Side-chain preferences of a nanobody designed against a WGR domain-containing protein

The target is a WGR domain-containing protein from Lichenibacterium ramalinae, represented by this sequence: MEHSPLGRQVTRAGVTVRVLIYRVPSEDLRWTLEIEDRLGGSTCWNRTFATAQEAYDVFEQHVRLEGIRSFTEPAARS

The starting nanobody, numbered sequentially and not by an antibody scheme, is: QVQLVESGGGLVQAGGSLRLSCAASGFTFPIKIEAWYRQAPGKEREWVAAIDYVLGIIKYADSVKGRFTISRDNAKNTVYLQMNSLKPEDTAVYYCYVKSGGDYWGQGTQVTVSA

Predicted structure:
Amino acid sequence: MEHSPLGRQVTRAGVTVRVLIYRVPSEDLRWTLEIEDRLGGSTCWNRTFATAQEAYDVFEQHVRLEGIRSFTEPAARS
Amino acid sequence: QVQLVESGGGLVQAGGSLRLSCAASGFTFPIKIEAWYRQAPGKEREWVAAIDYVLGIIKYADSVKGRFTISRDNAKNTVYLQMNSLKPEDTAVYYCYVKSGGDYWGQGTQVTVSA
């Protein structure tokens, strides 16, 4: 398994998440984007990315549009 | 009209596995979210795993990460929860949830994990 150095902890508005950008080159040269929140829950995109930078840019866009707290909340809201 | 039919619950020893199914039918609006929740006796219903089709993401609660997998068979319009490495703490009624023009819940299926 290969991890991109673009993956790191990110803090916005007092919320910290861990950004994971990784691949298994023997299986797929494309990158997976995964976010771990401060309580150890996870969010994964169900597509892969051609470059690690593209994956990171998607993370930043998600934070801009949905806010960083979206990672700490369930997808389904009652 | 709209139906959510859950199955796959039962009694299993700790360390075992179960696969829950939720067959969905009768929806006239696009499905935006499919999820599993659970409720243990004396506790509030809690979120377990979800597929968000609008954002293209899959989410897991920290208590099940790495052990449970949510997936979908589009041809059968069925959502699964594969539960591995089960613990007594996973004992609960598991509910299927769908957001599609409204909020819809299944009847629940009991999962019991013995030590």

All structures and changes in binding described here are computational predictions, not measurements.

The first variant combines the binder swaps I33M, G56D and K99Q, and is predicted to be deleterious. In the starting design, Ile33 rests against the target's Ala75 and Ala76, Gly56 forms a backbone hydrogen bond with target Asn46, and Lys99 grazes target Arg77. The variant cannot be placed reliably, so its contacts are unknown. Glycine may permit a backbone shape that aspartate adopts less easily, and the starting design remains the incumbent.

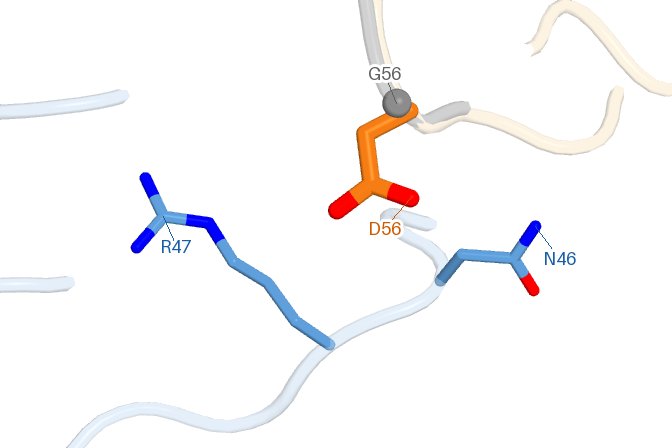
The G56D swap beside target Asn46 and Arg47, with the old residue in gray, the new in orange and the target's residues in blue. These views use one predicted model apiece and draw its polar contacts as dashes; the text counts only contacts that most of the models share.

Together, L55D, I57W and I58A are predicted to be strongly deleterious. In the incumbent's CDR2 loop, Leu55 lies against target Glu66, Ile57 covers the target strand from Thr43 to Trp45, and Ile58 pairs its backbone with target Cys44. No dependable complex emerges. Charge repulsion at position 55 and disturbed packing along the strand are both plausible causes.

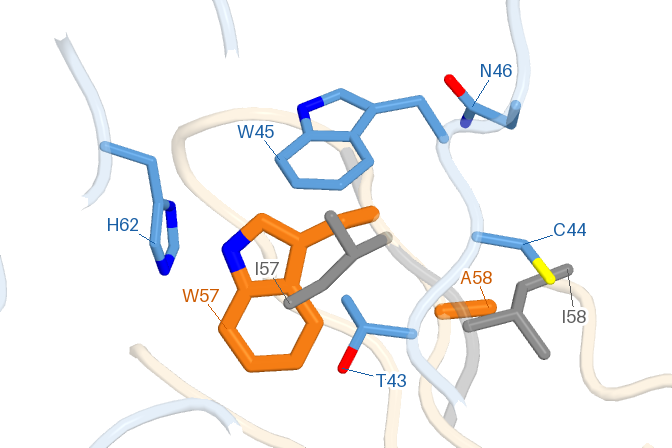
I57W and I58A with target Thr43 to Asn46 and His62.

The pair G56E and I57G is also predicted to be highly deleterious. The variant has no clear binding geometry, but glycine removes the side chain that covered target Thr43, Cys44 and Trp45, while glutamate may strain the neighboring backbone bond to target Asn46.

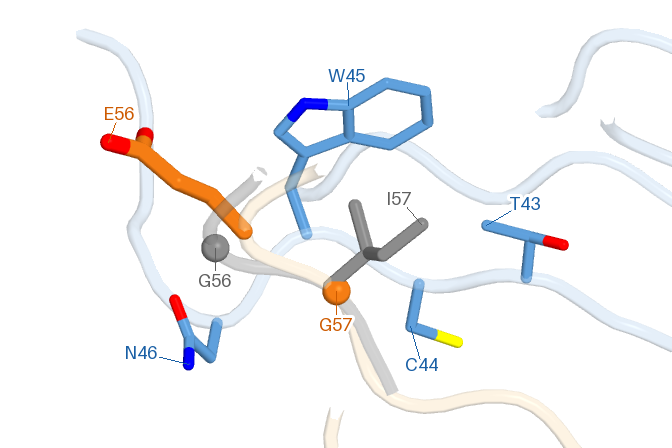
G56E and I57G, laid onto the incumbent's pose, with target Thr43 to Asn46.

A variant carrying D52M, K59E and Y97V is predicted to be severely deleterious. The incumbent's Lys59 lies along target Thr43 and Ala75 and hydrogen-bonds to the backbone of target Ser70 and Glu73. Glutamate cannot donate such bonds, which may explain why no reliable pose is found. The other swaps could contribute, since Asp52 brushes target Ala75 and Tyr97 meets target Ala76.

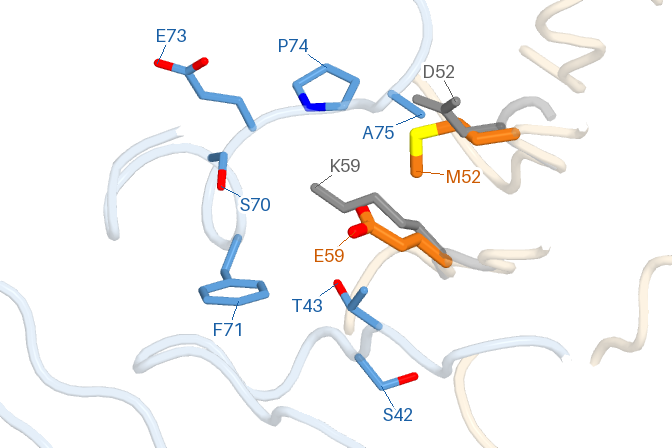
K59E and D52M, superposed on the incumbent's pose, near target Thr43, Ser70, Glu73 and Ala75.

For A50L, L55T and Y97F, the predicted effect is strongly deleterious. The original residues meet the target's Ala75, Glu66 and Ala76 respectively, the first only lightly. Leucine might crowd target Ala75, and threonine might fall short of target Glu66, but the variant's placement is too uncertain to tell.

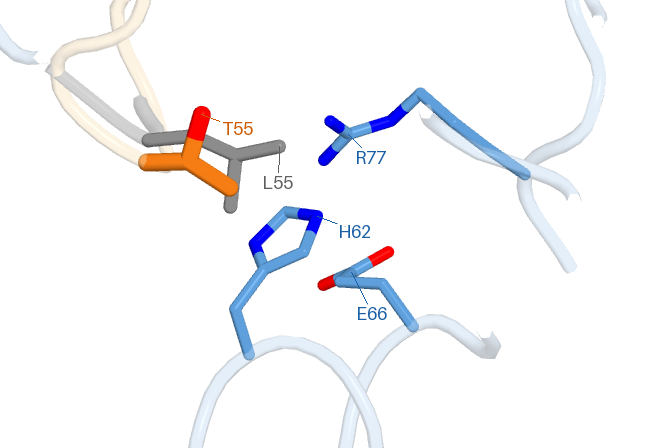
L55T with target His62, Glu66 and Arg77.

Combining D52E with K59H is predicted to be markedly deleterious, and yields no trustworthy complex. Histidine probably lacks the reach that takes Lys59 to the backbone of target Ser70 and Glu73, although the longer acid at position 52, beside target Ala75, may also interfere.

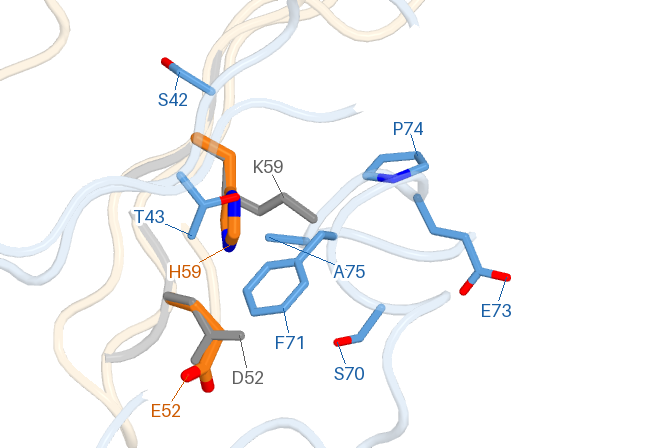
K59H and D52E, laid onto the incumbent's pose, near target Thr43, Ser70, Glu73 and Ala75.

The swaps K32D, I58L and S100D are predicted to be beneficial, and this variant becomes the incumbent. Leu58 keeps the backbone bond to target Cys44 but gives up packing against target Asn46, and binder Ile57 loses its contact with target Cys44. Positions 32 and 100 have no consistent partner before or after, so the contacts do not explain the gain. A more negative binder surface might suit the target's Arg77.

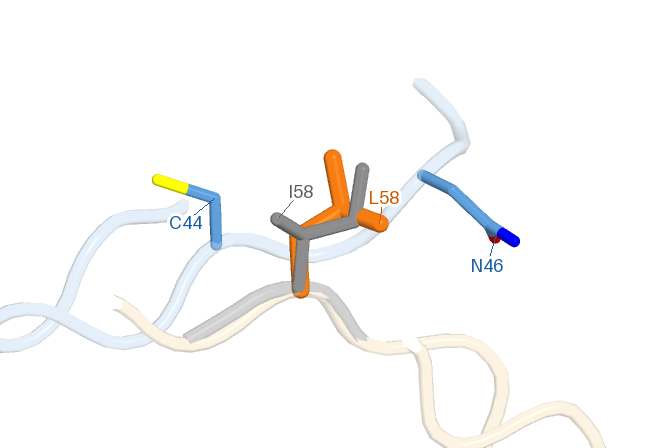
I58L beside target Cys44 and Asn46.

On this new background, I57V, L58R and K59R are predicted to be strongly deleterious. Valine offers less surface to target Thr43 and Trp45, Arg58 adds charge where the backbone pairs with target Cys44, and Arg59 presents a broader group to target Ser70 and Glu73. Any of these could explain the lack of a convincing pose.

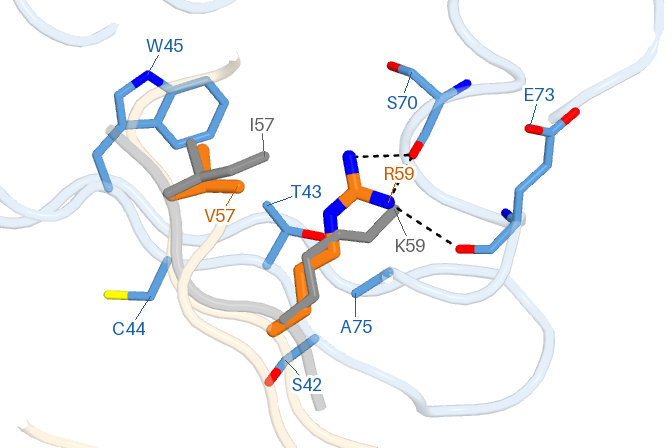
K59R and I57V with target Ser42 to Trp45, Ser70 and Glu73.

Introducing V54T and K99T is predicted to be beneficial, and both are carried forward. Thr54 lightly touches target Arg77, whereas valine had no regular partner, and Thr99 loses the lysine's faint contact with target Ser78. Elsewhere, binder Asp32 and Asp52 each gain a salt bridge to Arg77. Removing a positive charge and adding a hydroxyl may help that arginine settle among the binder's acids.

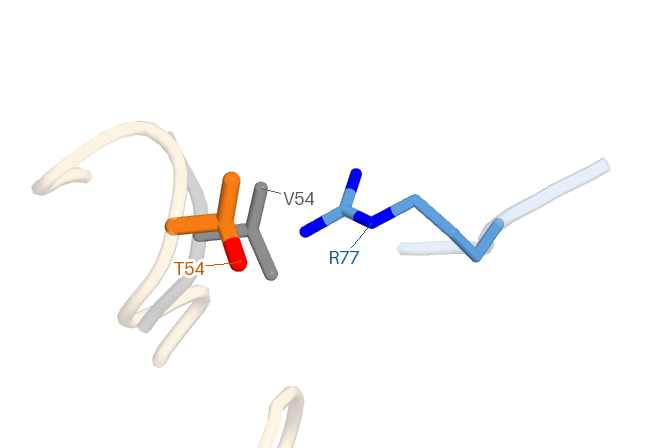
V54T beside target Arg77.

The variant with T54E, L58T and K59W is predicted to be highly deleterious. In the incumbent, Lys59 hydrogen-bonds to target Thr43 and to the backbone of target Ser70, Phe71 and Glu73, an arrangement that a rigid indole is unlikely to reproduce. The variant's interface is unresolved, and the swaps beside target Arg77 and Cys44 may share the blame.

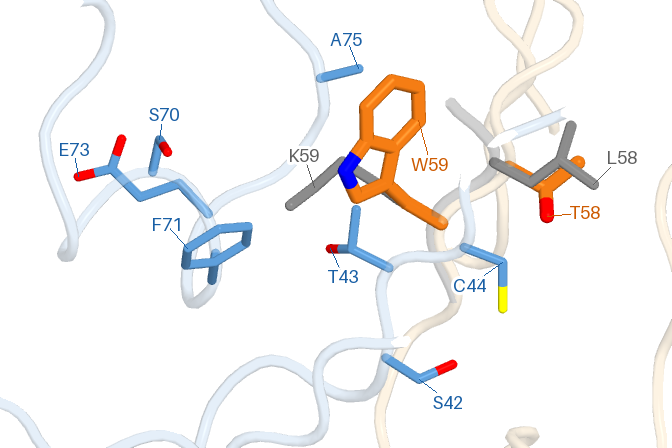
K59W and L58T, superposed on the incumbent's pose, with target Thr43, Cys44, Ser70 and Glu73.

Taken together, I33F, I57W and L58V are predicted to be severely deleterious. Binder Ile33 fits against target Ala75 to Arg77, while Ile57 and Leu58 follow the target strand around Cys44. No reliable complex is obtained, perhaps because aromatic rings are too large for the spaces the isoleucines fill.

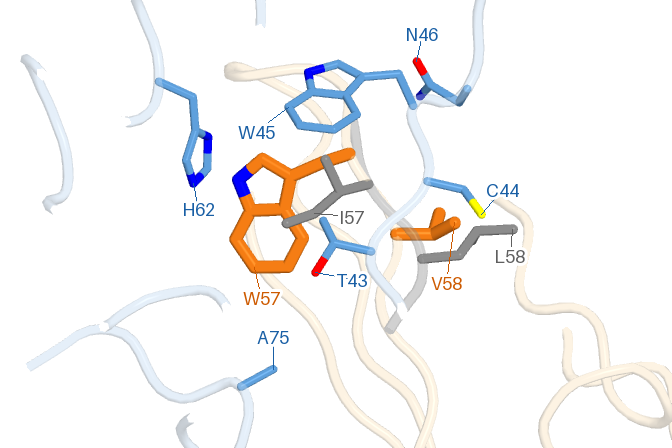
I57W and L58V with target Thr43 to Asn46, His62 and Ala75.

The three tryptophan swaps I33W, D52W and I57W are likewise predicted to be strongly deleterious. They enlarge the same two packing residues and remove the acid through which binder Asp52 pairs with target Arg77. Crowding and the lost salt bridge are reasonable explanations, though there is no secure pose to examine.

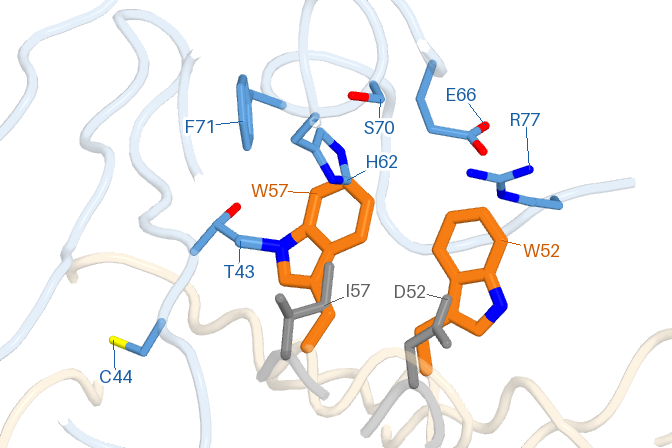
I57W and D52W near target Thr43, Cys44, Glu66, Phe71 and Arg77.

With D52G, L58F and K59R, the variant is predicted to be markedly deleterious. Phe58 keeps its backbone bond and adds packing against target Cys44 to Asn46, and the framework gains bonds to target Gly40 and Glu34. However, both salt bridges to target Arg77 disappear. Arg59 still bonds to target Thr43, Phe71 and Glu73, but loses the lysine's contacts with Ser70, Pro74 and Ala75. The gains along the strand apparently cannot offset a looser hold on the target's C-terminal tail.

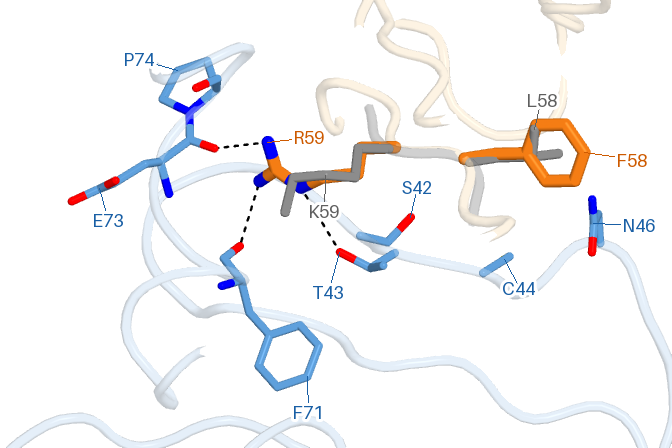
K59R and L58F with target Thr43, Cys44, Asn46, Phe71 and Glu73.

The combination of I31P, Y53N and L55R is predicted to be beneficial and replaces the incumbent. Like leucine, Arg55 lies against target Glu66, but it adds a salt bridge to that residue and hydrogen bonds to target Ser78 and the Ala76 backbone. Its long, charged side chain thus links the target's helix to its tail. Binder Thr99 gains packing against target Arg77, while Asp52 loses its salt bridge. Positions 31 and 53 have no persistent contact in either design, so Arg55 is the likeliest contributor, although it is not tested alone.

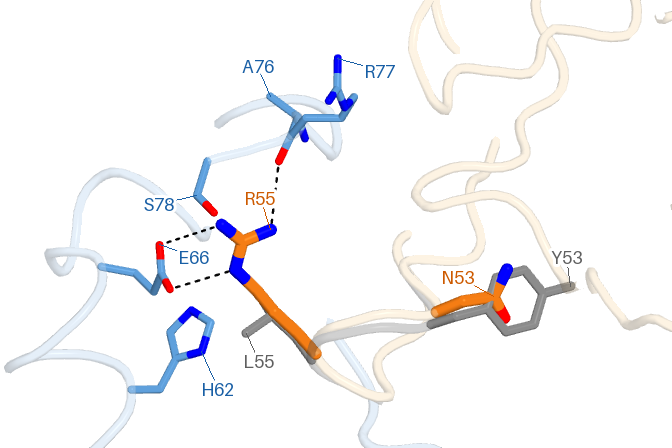
L55R and Y53N with target His62, Glu66 and Ala76 to Ser78.

Pairing I33T with R55P is predicted to be strongly deleterious, and leaves the binding geometry undetermined. Proline cannot supply the arginine's bonds to target Glu66, Ala76 and Ser78, and may distort CDR2. Threonine also offers less nonpolar surface than isoleucine to target Ala75 and Ala76.

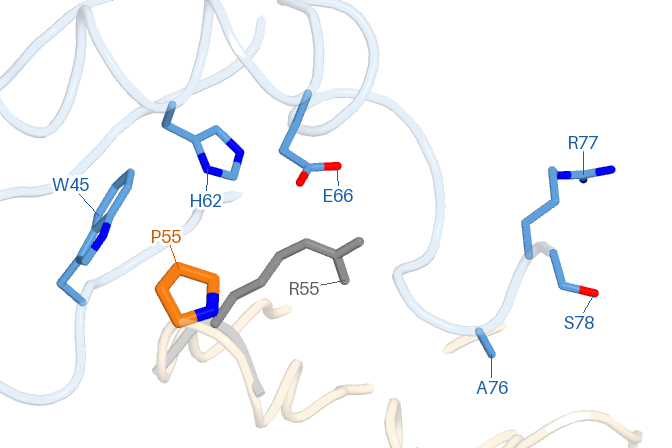
R55P with target Trp45, His62, Glu66 and Ala76 to Ser78.

For G56P, L58F and K59R, the prediction is again highly deleterious. Binder Gly56 and Leu58 pair with the backbone of target Asn46 and Cys44, and proline, with its constrained ring and missing amide hydrogen, could disrupt this pairing. The other two swaps appeared earlier in a variant that still had a defined pose. This one has none, which casts some suspicion on the proline.

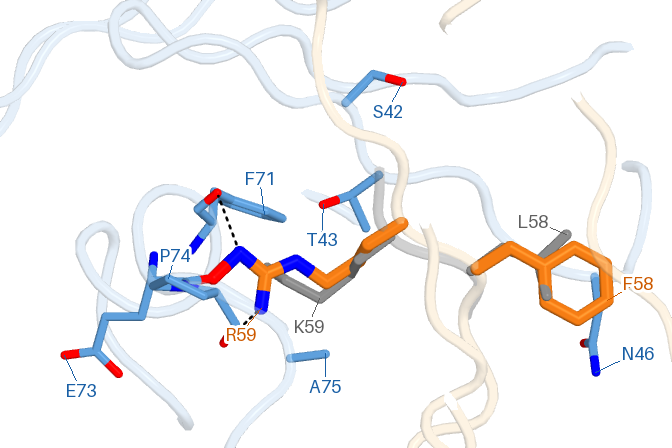
K59R and L58F near target Thr43, Asn46, Phe71 and Glu73 to Ala75.

A variant bearing L58I and G101L is predicted to be deleterious. Ile58 preserves the backbone bond to target Cys44, Leu101 only skims target Arg77 as glycine did, and binder Lys59 even gains a bond to the backbone of target Phe71. These contacts leave the decline unexplained.

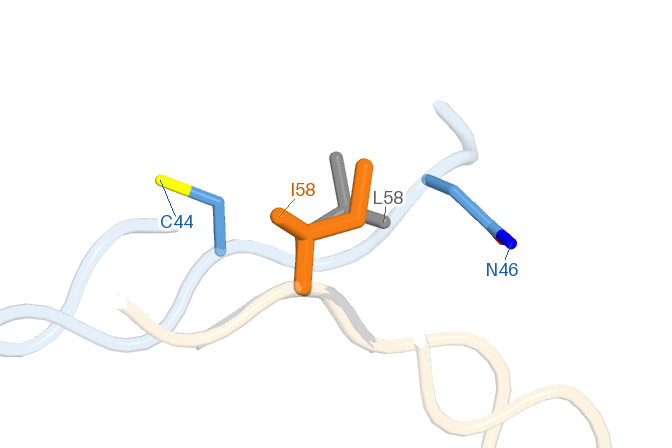
L58I beside target Cys44 and Asn46.

Restoring two starting residues through R55L and L58I is predicted to be strongly deleterious. Leu55 rests against target Arg77 and makes none of the arginine's contacts with Glu66, Ala76 or Ser78, while binder Thr99 loses its packing against Arg77. Ile58 again keeps its backbone bond. Because the preceding variant shares L58I and suffers less, the loss of Arg55 probably accounts for much of the damage.

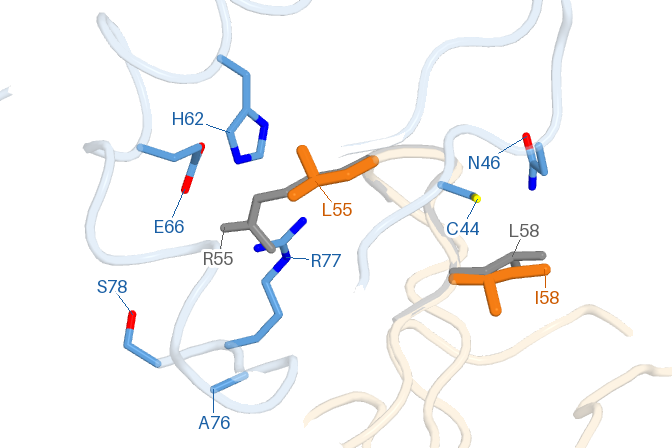
R55L and L58I with target Cys44, Asn46, Glu66 and Ala76 to Ser78.

The swaps R55S, T99Q and D100F are predicted to be severely deleterious. Ser55 trades the arginine's network for a glancing contact with target Trp45. The hold on target Arg77 also loosens: Gln99 only grazes it, Phe100 loses the backbone hydrogen bond made by Asp100, and Asp32 no longer forms its salt bridge. New packing by binder Leu58 against target Asn46 and by Tyr97 against target Ala76 appears insufficient to compensate.

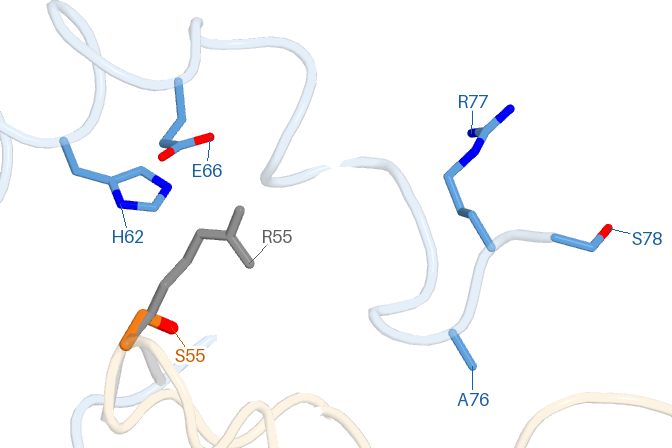
R55S with target His62, Glu66 and Ala76 to Ser78.

The best design overall carries I31P, K32D, Y53N, V54T, L55R, I58L, K99T and S100D. Together these swaps are predicted to be strongly beneficial relative to the start, and the interface is modelled with moderate confidence.

Its sequence is: QVQLVESGGGLVQAGGSLRLSCAASGFTFPPDIEAWYRQAPGKEREWVAAIDNTRGILKYADSVKGRFTISRDNAKNTVYLQMNSLKPEDTAVYYCYVTDGGDYWGQGTQVTVSA

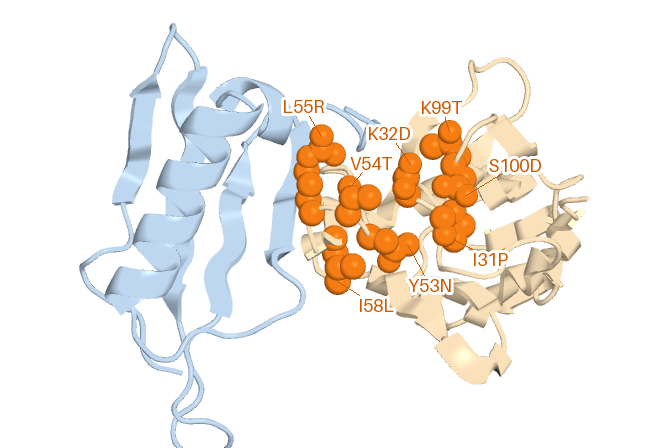
The whole final complex, with the target in pale blue, the binder in pale orange and the side chains that differ from the start as orange spheres.

The predictions favor a binder that pairs its backbone with the target's strand, joining binder Gly56, Leu58 and Tyr60 to target Asn46, Cys44 and Ser42. Along this stretch the preferred pattern is glycine at 56, isoleucine at 57 to cover the strand, leucine at 58, and lysine at 59 to reach the backbone of target Ser70 and Glu73. They also favor a firm hold on the target's tail. Binder Ile33 and Trp47 provide nonpolar surface for target Pro74 to Ala76, arginine at 55 links the tail to target Glu66, and an acid at 32 pairs with target Arg77, supported by binder Thr99 and Asp100.

Every variant that replaces binder Ile33, Gly56, Ile57, Lys59 or an established Arg55 is predicted to be deleterious, although the swaps always come in groups and their individual costs remain inferences. On that evidence, the predictions argue against aromatic bulk at 33 or 57, any substitute for lysine at 59, even arginine, and extra packing gained at the expense of the polar bonds to the target's Glu66 and Arg77.